# Designing a Minibinder Against a Helical Groove with Charged Edges

The target is a YkgJ family cysteine cluster protein from Bacteria, possibly one domain of a longer chain. The binder is a 94-residue minibinder.

Target sequence: MSKSNFSHIFTIVDNMVDAAITDIEADGEQISCRKGCMHCCYLLVEISWEEASELANWIVGQPEASRNRLIGSIKESAADAKEFFLSDPKTAHYLEGWAEDEDLPEEIYDRYFQEKARPCPFLSFGKCEAYVARPTPCRLHMVSSEPSICSREVEDDEDYNIPDRVDELREEVGPVISAMCKDGRWGLLSLLVQEALVEKGLLKQDLGSVKAVS

Starting design: HFFRLRERNVDPEELARLLKKFIKFFVKKVLGNPNMKKKLLANGFTEDEIAIIYRKLQIVDDADDDDDEDFDYEGFTDLDELELVFLAIAILVA

Structure prediction before any mutation:
């Protein structure tokens, strides 16, 4: 195992997730998420620079055709996210980062999902291509409700349910992961991965690129 | 239901408490492994690195769950040493 990469954090998180699932199911709940489920790949995800770098490293390791396609998908997703936030003067500042104690307003989330389907750029043919390199938020997202709800608006007669133990796990893991993220840059997955690809020389820097600030 | 884990400006004592809890989750499994040192040596850890790992794990294992006031928060949050501990844990639970 390389002493210099972030993948050891993923191993630790996966072990904690497995234990949490065991506890949840022992208490009588059932986790609906399984390998191959793609519905959470339509959610808004913020990741650290280190996690974006791991995704960029994974892209570098792919066959040339896959690598070029993934880079194109990243560029398209990043451009779409940028256009979304710039479309309203009240939201443009989110491209510069979010304050730690500030979440996106629910109205912005609703508009994001209503305008069109916005799959993660790593979603291909019904699965996450970069499953082994998933950032921590994607490893910690688990529901006990019907999985398709994760990718669409919840209808009035549907339950969307995240077990309490999952929320507790996020509170236990989040601060520790943040402490291990030495660079300090955080951002939307597609925007930050695009910046990581620029730093690796695989993309030309866009003059309107999102600043990597906290 | 926003996927955000970023936490900035966490109080150092709170961070140390969470790190202690985080490591304690693994500590019994890891220290109870009779092949711990052998496996770490096989993965390129030095004797000095292993000593750091054992010391940190033993501090967590010895700590009273309810008594955080005597815990050495400053020494415990050395990120380079914590990285060694996390790497060791990952190898031992993989």

The site poses a mixed chemical problem. Target helices offer nonpolar side chains, among them I12, M16, V173, V176 and M180, interspersed with polar ones such as H8, T11 and N15. Nearby loops and a strand add L43, L44 and W98, but also the acids E46, E100 and E102. Two target lysines, K3 and K182, lie at the margins. A binder must therefore cover greasy surface and still satisfy charge. Where should it do each?

Everything below, structures and outcomes alike, is computed by a prediction model; no assay has tested any of it. Each trial is compared with the reference, meaning the best design so far, which at first is the starting design.

## 1. Trial 1: L19I and L87Q

This trial makes two replacements, L19I on binder helix 1 and L87Q on helix 4. The result is a better predicted binder, and it becomes the reference. I19 keeps L19's contact with the target's V176. L87 touches the target's K3 and H8, while Q87 keeps only H8. A polar side chain may suit this polar edge better than leucine, but the pair doesn't show which replacement helps.

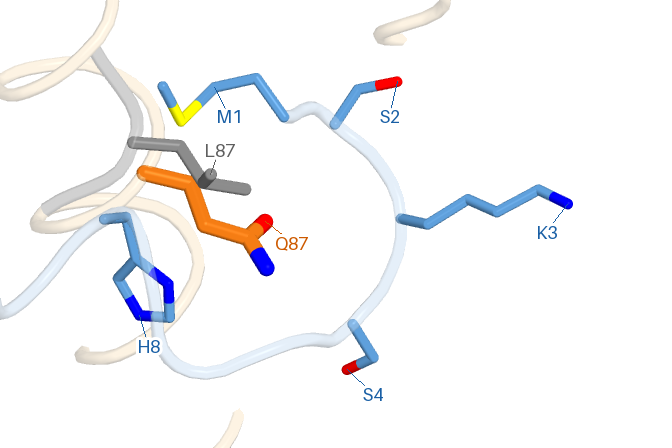
Close-up of L87Q, with the old side chain in gray, the new one in orange and the target's residues, including K3 and H8, in blue. In every panel, a dashed line is a polar contact in that particular model; the text follows the consensus of the predictions, so the two can differ.

## 2. Trial 2: L18A and A90V

L18A shortens a helix 1 side chain, and A90V enlarges one on helix 4. Together they are predicted to be very harmful, so the reference stays. A18 still meets the target's P175, and V90 keeps H8 and T11 while adding I12. Elsewhere, the binder's I19 loses V176 and V93 loses N15. The change of size at either position could upset the fit; the trial can't separate them.

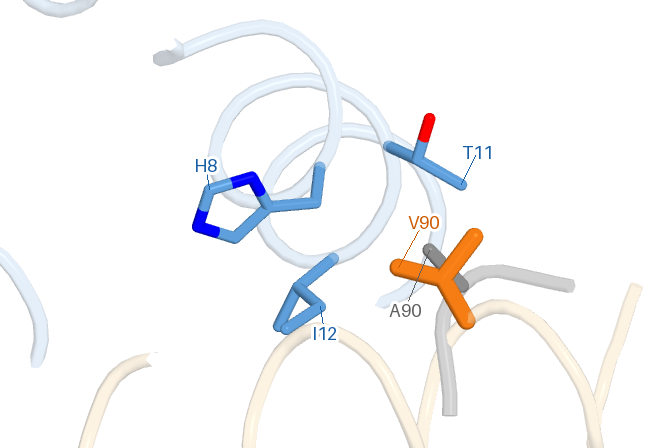
Close-up of A90V beside the target's H8, T11 and I12.

## 3. Trial 3: L5Q

The replacement L5Q puts a polar amide in the binder's N-terminal loop. It is predicted to be harmless, with no real change in rank, and the reference stays. L5 lies against the target's T136, P137, L140, R170 and G174; Q5 keeps only P137. The binder's E7 gains a contact with G174. So much lost contact might be expected to cost something, and the contacts don't explain why it doesn't.

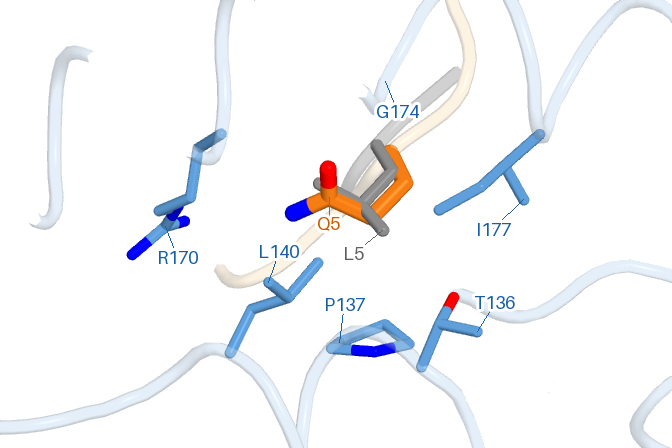
Close-up of L5Q near the target's T136, P137, L140, R170 and G174.

## 4. Trial 4: H1L and R6V

Both replacements, H1L and R6V, fall in the N-terminal loop. The modelled interface neither improves nor deteriorates appreciably, and the reference is kept. L1 retains the backbone hydrogen bond to the target's Y109 and now meets L43 instead of the Y109 side chain. R6 forms a salt bridge with the target's E46, which V6 cannot; V6 rests on R170 and E171 instead. The binder's R8 takes up a salt bridge with E46, which may offset the lost charge.

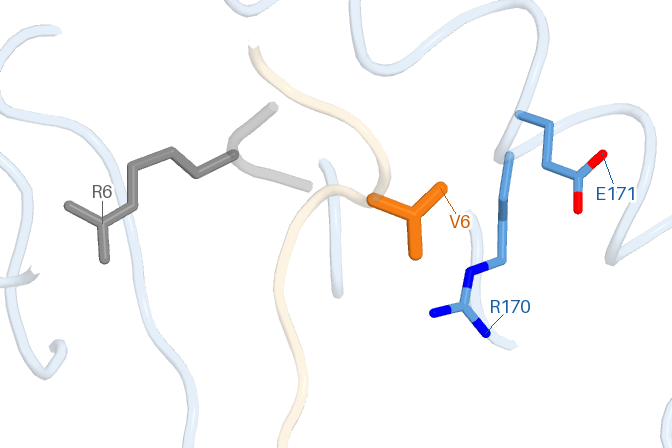
Close-up of R6V, with the old binder laid onto the new pose, near the target's R170 and E171.

## 5. Trial 5: H1E

H1E places an acid at the binder's first residue. It is predicted to be harmless, and the reference doesn't change. H1 touches the target's Y109 and makes a backbone hydrogen bond to it. E1 has neither firm interaction, only light contact with L43, L44, Y109 and F113. The side chain at this chain end probably contributes little.

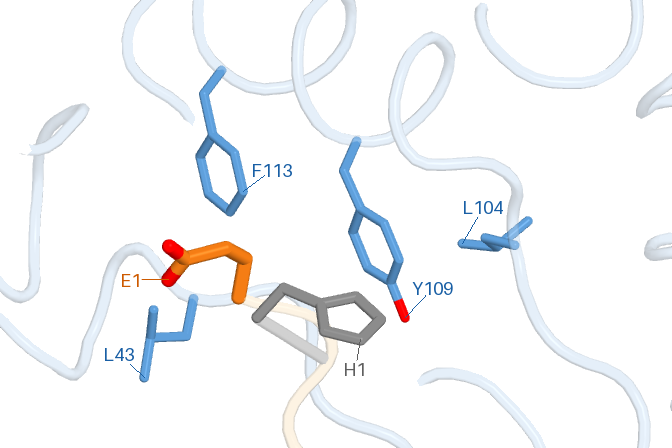
Close-up of H1E near the target's L43, L104, Y109 and F113.

## 6. Trial 6: A51K and Q87R

Here A51K alters helix 3 and Q87R alters helix 4. The pair ranks level with the reference, which stays. Neither A51 nor K51 has a lasting target contact. R87 keeps Q87's contact with the target's H8, and its side chain adds a hydrogen bond to the backbone of N5, while the binder's E83 loses H8. Both Q87 and R87 are polar, which may be why this edge accepts either.

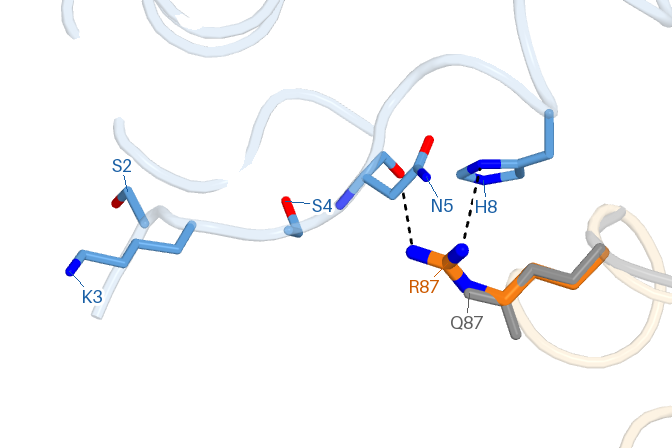
Close-up of Q87R near the target's S2, K3, S4, N5 and H8.

## 7. Trial 7: E7D and L15E

E7D shortens an acid in the N-terminal loop, and L15E introduces one on helix 1. This is a far poorer predicted binder, and the reference stands. D7 keeps the backbone hydrogen bond to the target's S178 but loses P175. L15 sits firmly against P175 and A179, whereas E15 only grazes them. The binder's F22 also loses V173. A charge facing this nonpolar patch is a plausible cause, though E7D may share the blame.

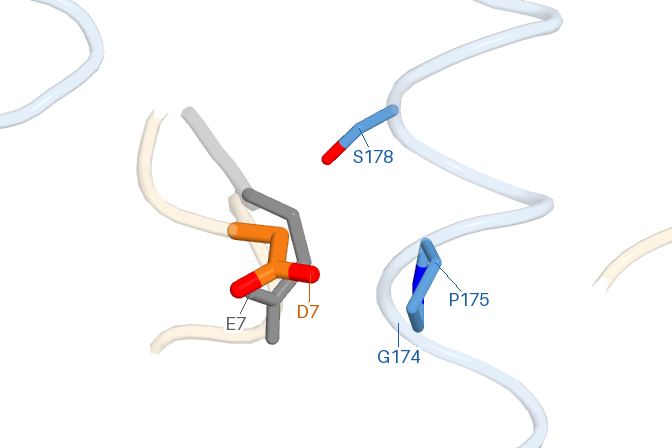
Close-up of E7D near the target's G174, P175 and S178.

## 8. Trial 8: K21M

On helix 1, K21M exchanges a positive charge for a neutral side chain of similar length. It is predicted to be harmless; the reference stays. K21 both touches the target's E172 and forms a salt bridge with it. M21 keeps the touch and loses the salt bridge. Similar reach may preserve enough of the contact, so this charge pair looks dispensable in the model.

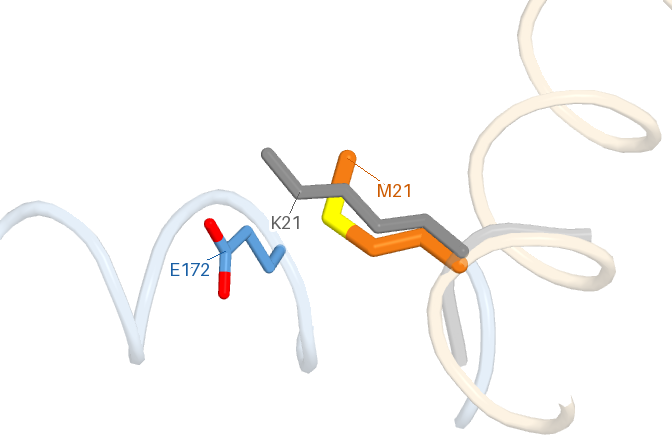
Close-up of K21M beside the target's E172.

## 9. Trial 9: F2I

F2I replaces an aromatic residue in the N-terminal loop with a smaller nonpolar one. Its predicted rank is about that of the reference, which is retained. F2 reaches the target's L44, E46, W98 and L104. I2 keeps W98 and L104 and gains a backbone hydrogen bond to D103, while the binder's H1 loses its own to Y109. A nonpolar side chain may be enough here without an aromatic ring.

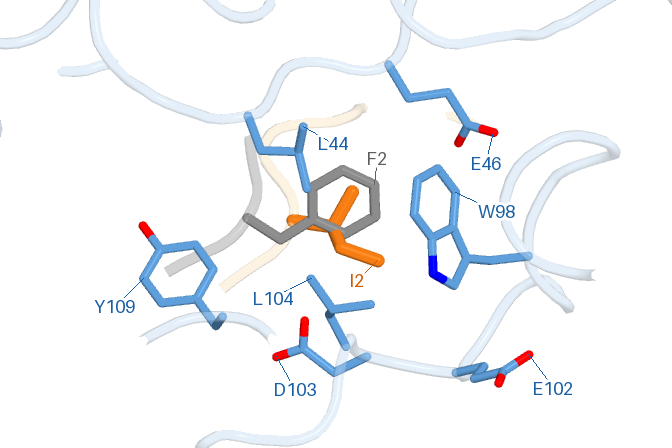
Close-up of F2I near the target's L44, E46, W98, E102, D103, L104 and Y109.

## 10. Trial 10: L18K and E83D

L18K puts a charge on helix 1, and E83D shortens an acid on helix 4. The combination is predicted to be harmless, leaving the reference in place. K18 keeps the contact with the target's P175. E83 touches H8 and M180 and forms a salt bridge with K182; D83 loses that bridge, keeps M180 and hydrogen-bonds to H8. Lysine's long side chain may cover P175 much as leucine does.

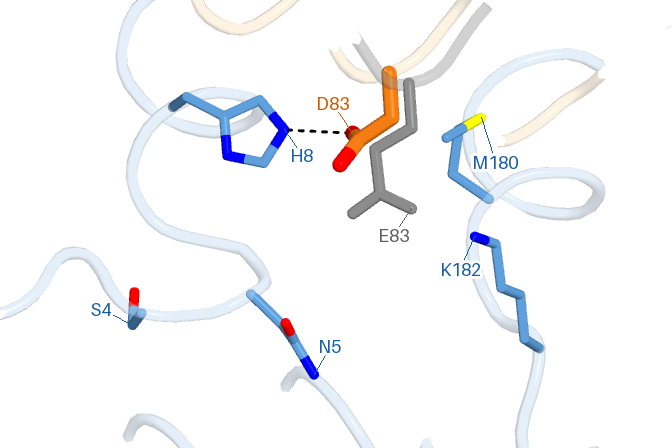
Close-up of E83D near the target's S4, N5, H8, M180 and K182.

## 11. Trial 11: A94H

A94H enlarges the binder's last residue. The replacement is predicted to be harmless, and the reference stays. A94 has only slight contact with the target's T11, and H94 has no lasting contact at all. Other contacts shift: the binder's F45 and E49 engage K3, and F3 loses V45. With so little at stake at position 94 itself, a neutral result is unsurprising.

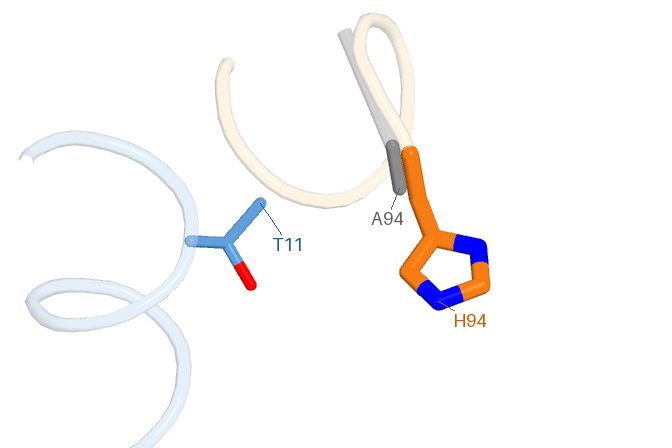
Close-up of A94H near the target's T11.

## 12. Trial 12: V93R

V93R puts a long, charged side chain near the end of helix 4. It is a poorer predicted binder, so the reference remains. Locally, R93 seems to gain: it keeps the target's N15, adds a hydrogen bond to it and also touches T11. On helix 1, however, the binder's K21 loses its salt bridge with E172, and F25 loses M16 and A19. The larger side chain may disturb its surroundings more than its new contacts repay.

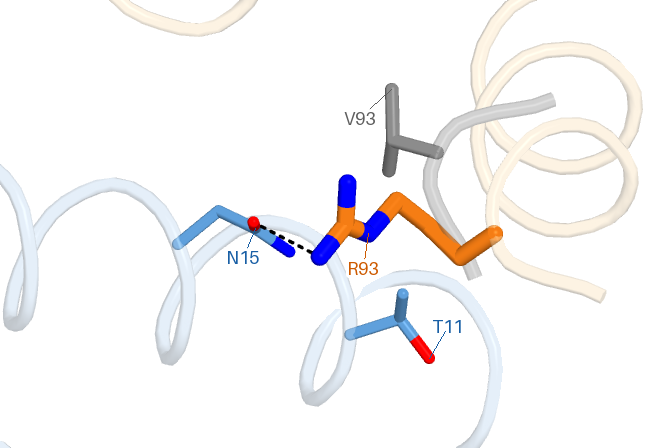
Close-up of V93R near the target's T11 and N15.

## 13. Trial 13: I91L

I91L swaps one nonpolar side chain for another of equal size on helix 4. It is predicted to be harmless, and the reference is unchanged. Neither residue has a lasting target contact. The binder's A90 gains the target's I12, and H1 loses its contact with Y109. So mild a replacement, away from the target, gives little reason to expect a large effect.

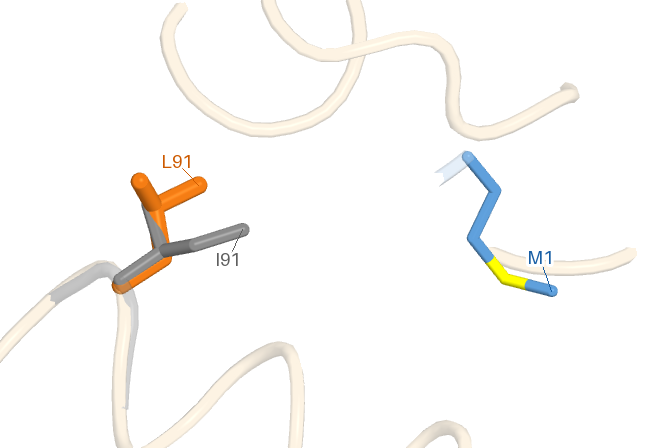
Close-up of I91L, with the target's M1 drawn.

## 14. Trial 14: L79V

L79V trims a nonpolar side chain at helix 4. Again the model sees no meaningful change, and the reference stays. L79 lies lightly against the target's A179, M180 and K182, while V79 settles more firmly on M180 and K182. The binder's E83 loses its salt bridge with K182 but gains a hydrogen bond to H8. These gains and losses may roughly cancel.

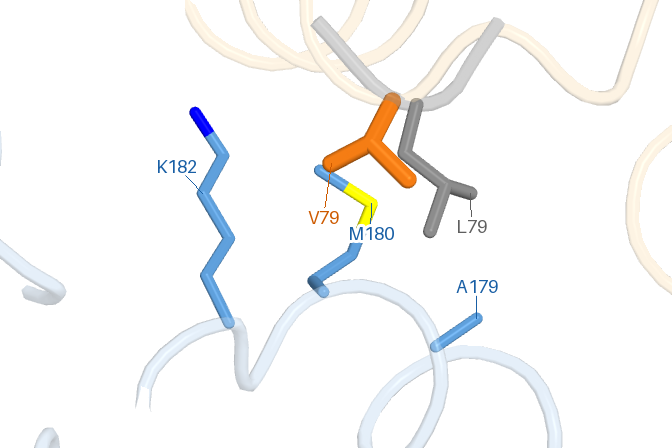
Close-up of L79V near the target's A179, M180 and K182.

## 15. Trial 15: F26M and A94T

F26M removes an aromatic ring from helix 1, and A94T changes the last residue. The modelled interface deteriorates, and the reference stays. F26 spans the target's I12, N15 and M16; M26 keeps only N15. T94 makes no lasting contact, and the binder's V93 loses N15. Losing the broad aromatic side chain is the likelier cause, but the two replacements aren't separated.

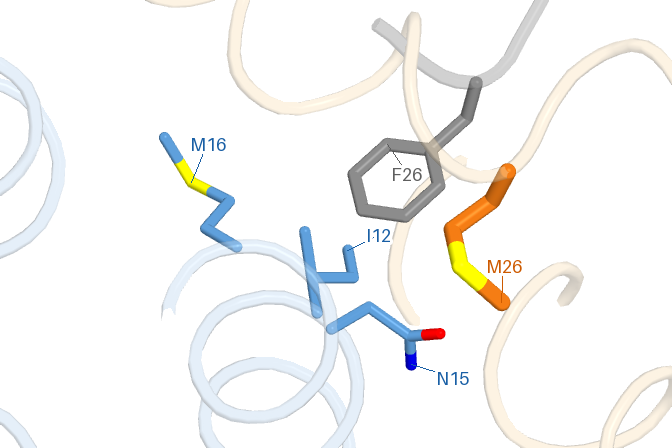
Close-up of F26M near the target's I12, N15 and M16.

## 16. Trial 16: F22M

F22M makes a similar aromatic-to-methionine change one turn earlier on helix 1. This is a better predicted binder, and it becomes the new reference, carrying M22 alongside I19 and Q87. F22 touches the target's I12, M16, V173 and V176; M22 gives up only I12. Nearby, the binder's L15 gains V176 and L18 gains E172. The slimmer, still nonpolar side chain may let its neighbors sit closer.

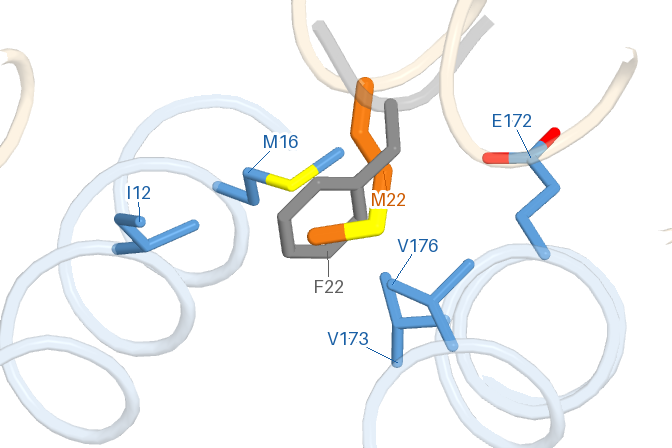
Close-up of F22M near the target's I12, M16, E172, V173 and V176.

## 17. Trial 17: V93T

V93T, made on the new reference, puts a small polar side chain near the end of helix 4. It is predicted to be harmless, and the reference stays. V93 rests against the target's N15, while T93 only skims T11 and N15. Threonine is close to valine in size, which may be why it is tolerated.

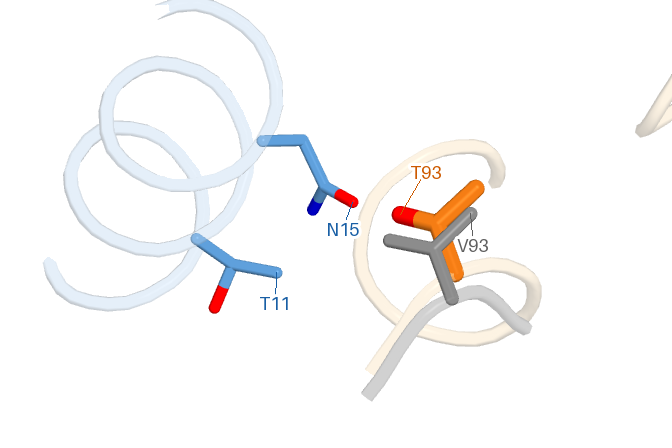
Close-up of V93T near the target's T11 and N15.

## The best design

The best design is the reference from trial 16. It differs from the starting design by L19I, F22M and L87Q, and is a far better predicted binder, with a confidently modelled interface.

Final design: HFFRLRERNVDPEELARLIKKMIKFFVKKVLGNPNMKKKLLANGFTEDEIAIIYRKLQIVDDADDDDDEDFDYEGFTDLDELELVFQAIAILVA

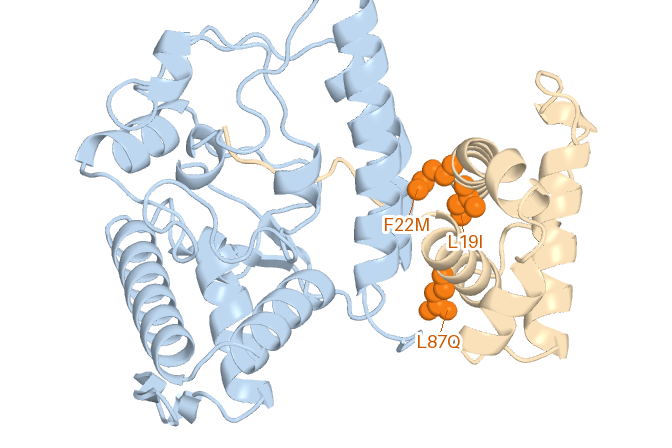
The whole final complex, with the target in pale blue, the binder in pale orange and the side chains that differ from the start as orange spheres.

## What this target wants from a binder

The predictions favor a nonpolar helix 1 as the core of the interface. Position 22 has the clearest evidence: methionine alone improves on phenylalanine against the target's M16, V173 and V176. That doesn't extend to position 26, where phenylalanine covers I12, N15 and M16 and methionine fares worse, albeit alongside A94T. Position 15 appears to want a nonpolar side chain facing P175 and A179, and a charge there is best avoided, although E7D accompanied that test. At position 18, reach may matter more than polarity, since lysine is tolerated and alanine appears in a failing pair; both were tested with partners.

On helix 4, position 87 suits a polar side chain beside H8: glutamine arrives in an improving pair, and arginine is tolerated in another. Position 93 favors something small, valine or threonine, and arginine is best avoided even though it gains a hydrogen bond.

The N-terminal loop is more forgiving. Positions 1, 2 and 5 accept quite different side chains, and the salt bridges made by R6 and K21 can each be lost without predicted harm. The general lesson is to protect the nonpolar fit first, place polar groups at the edge, and distrust any new contact that costs others elsewhere.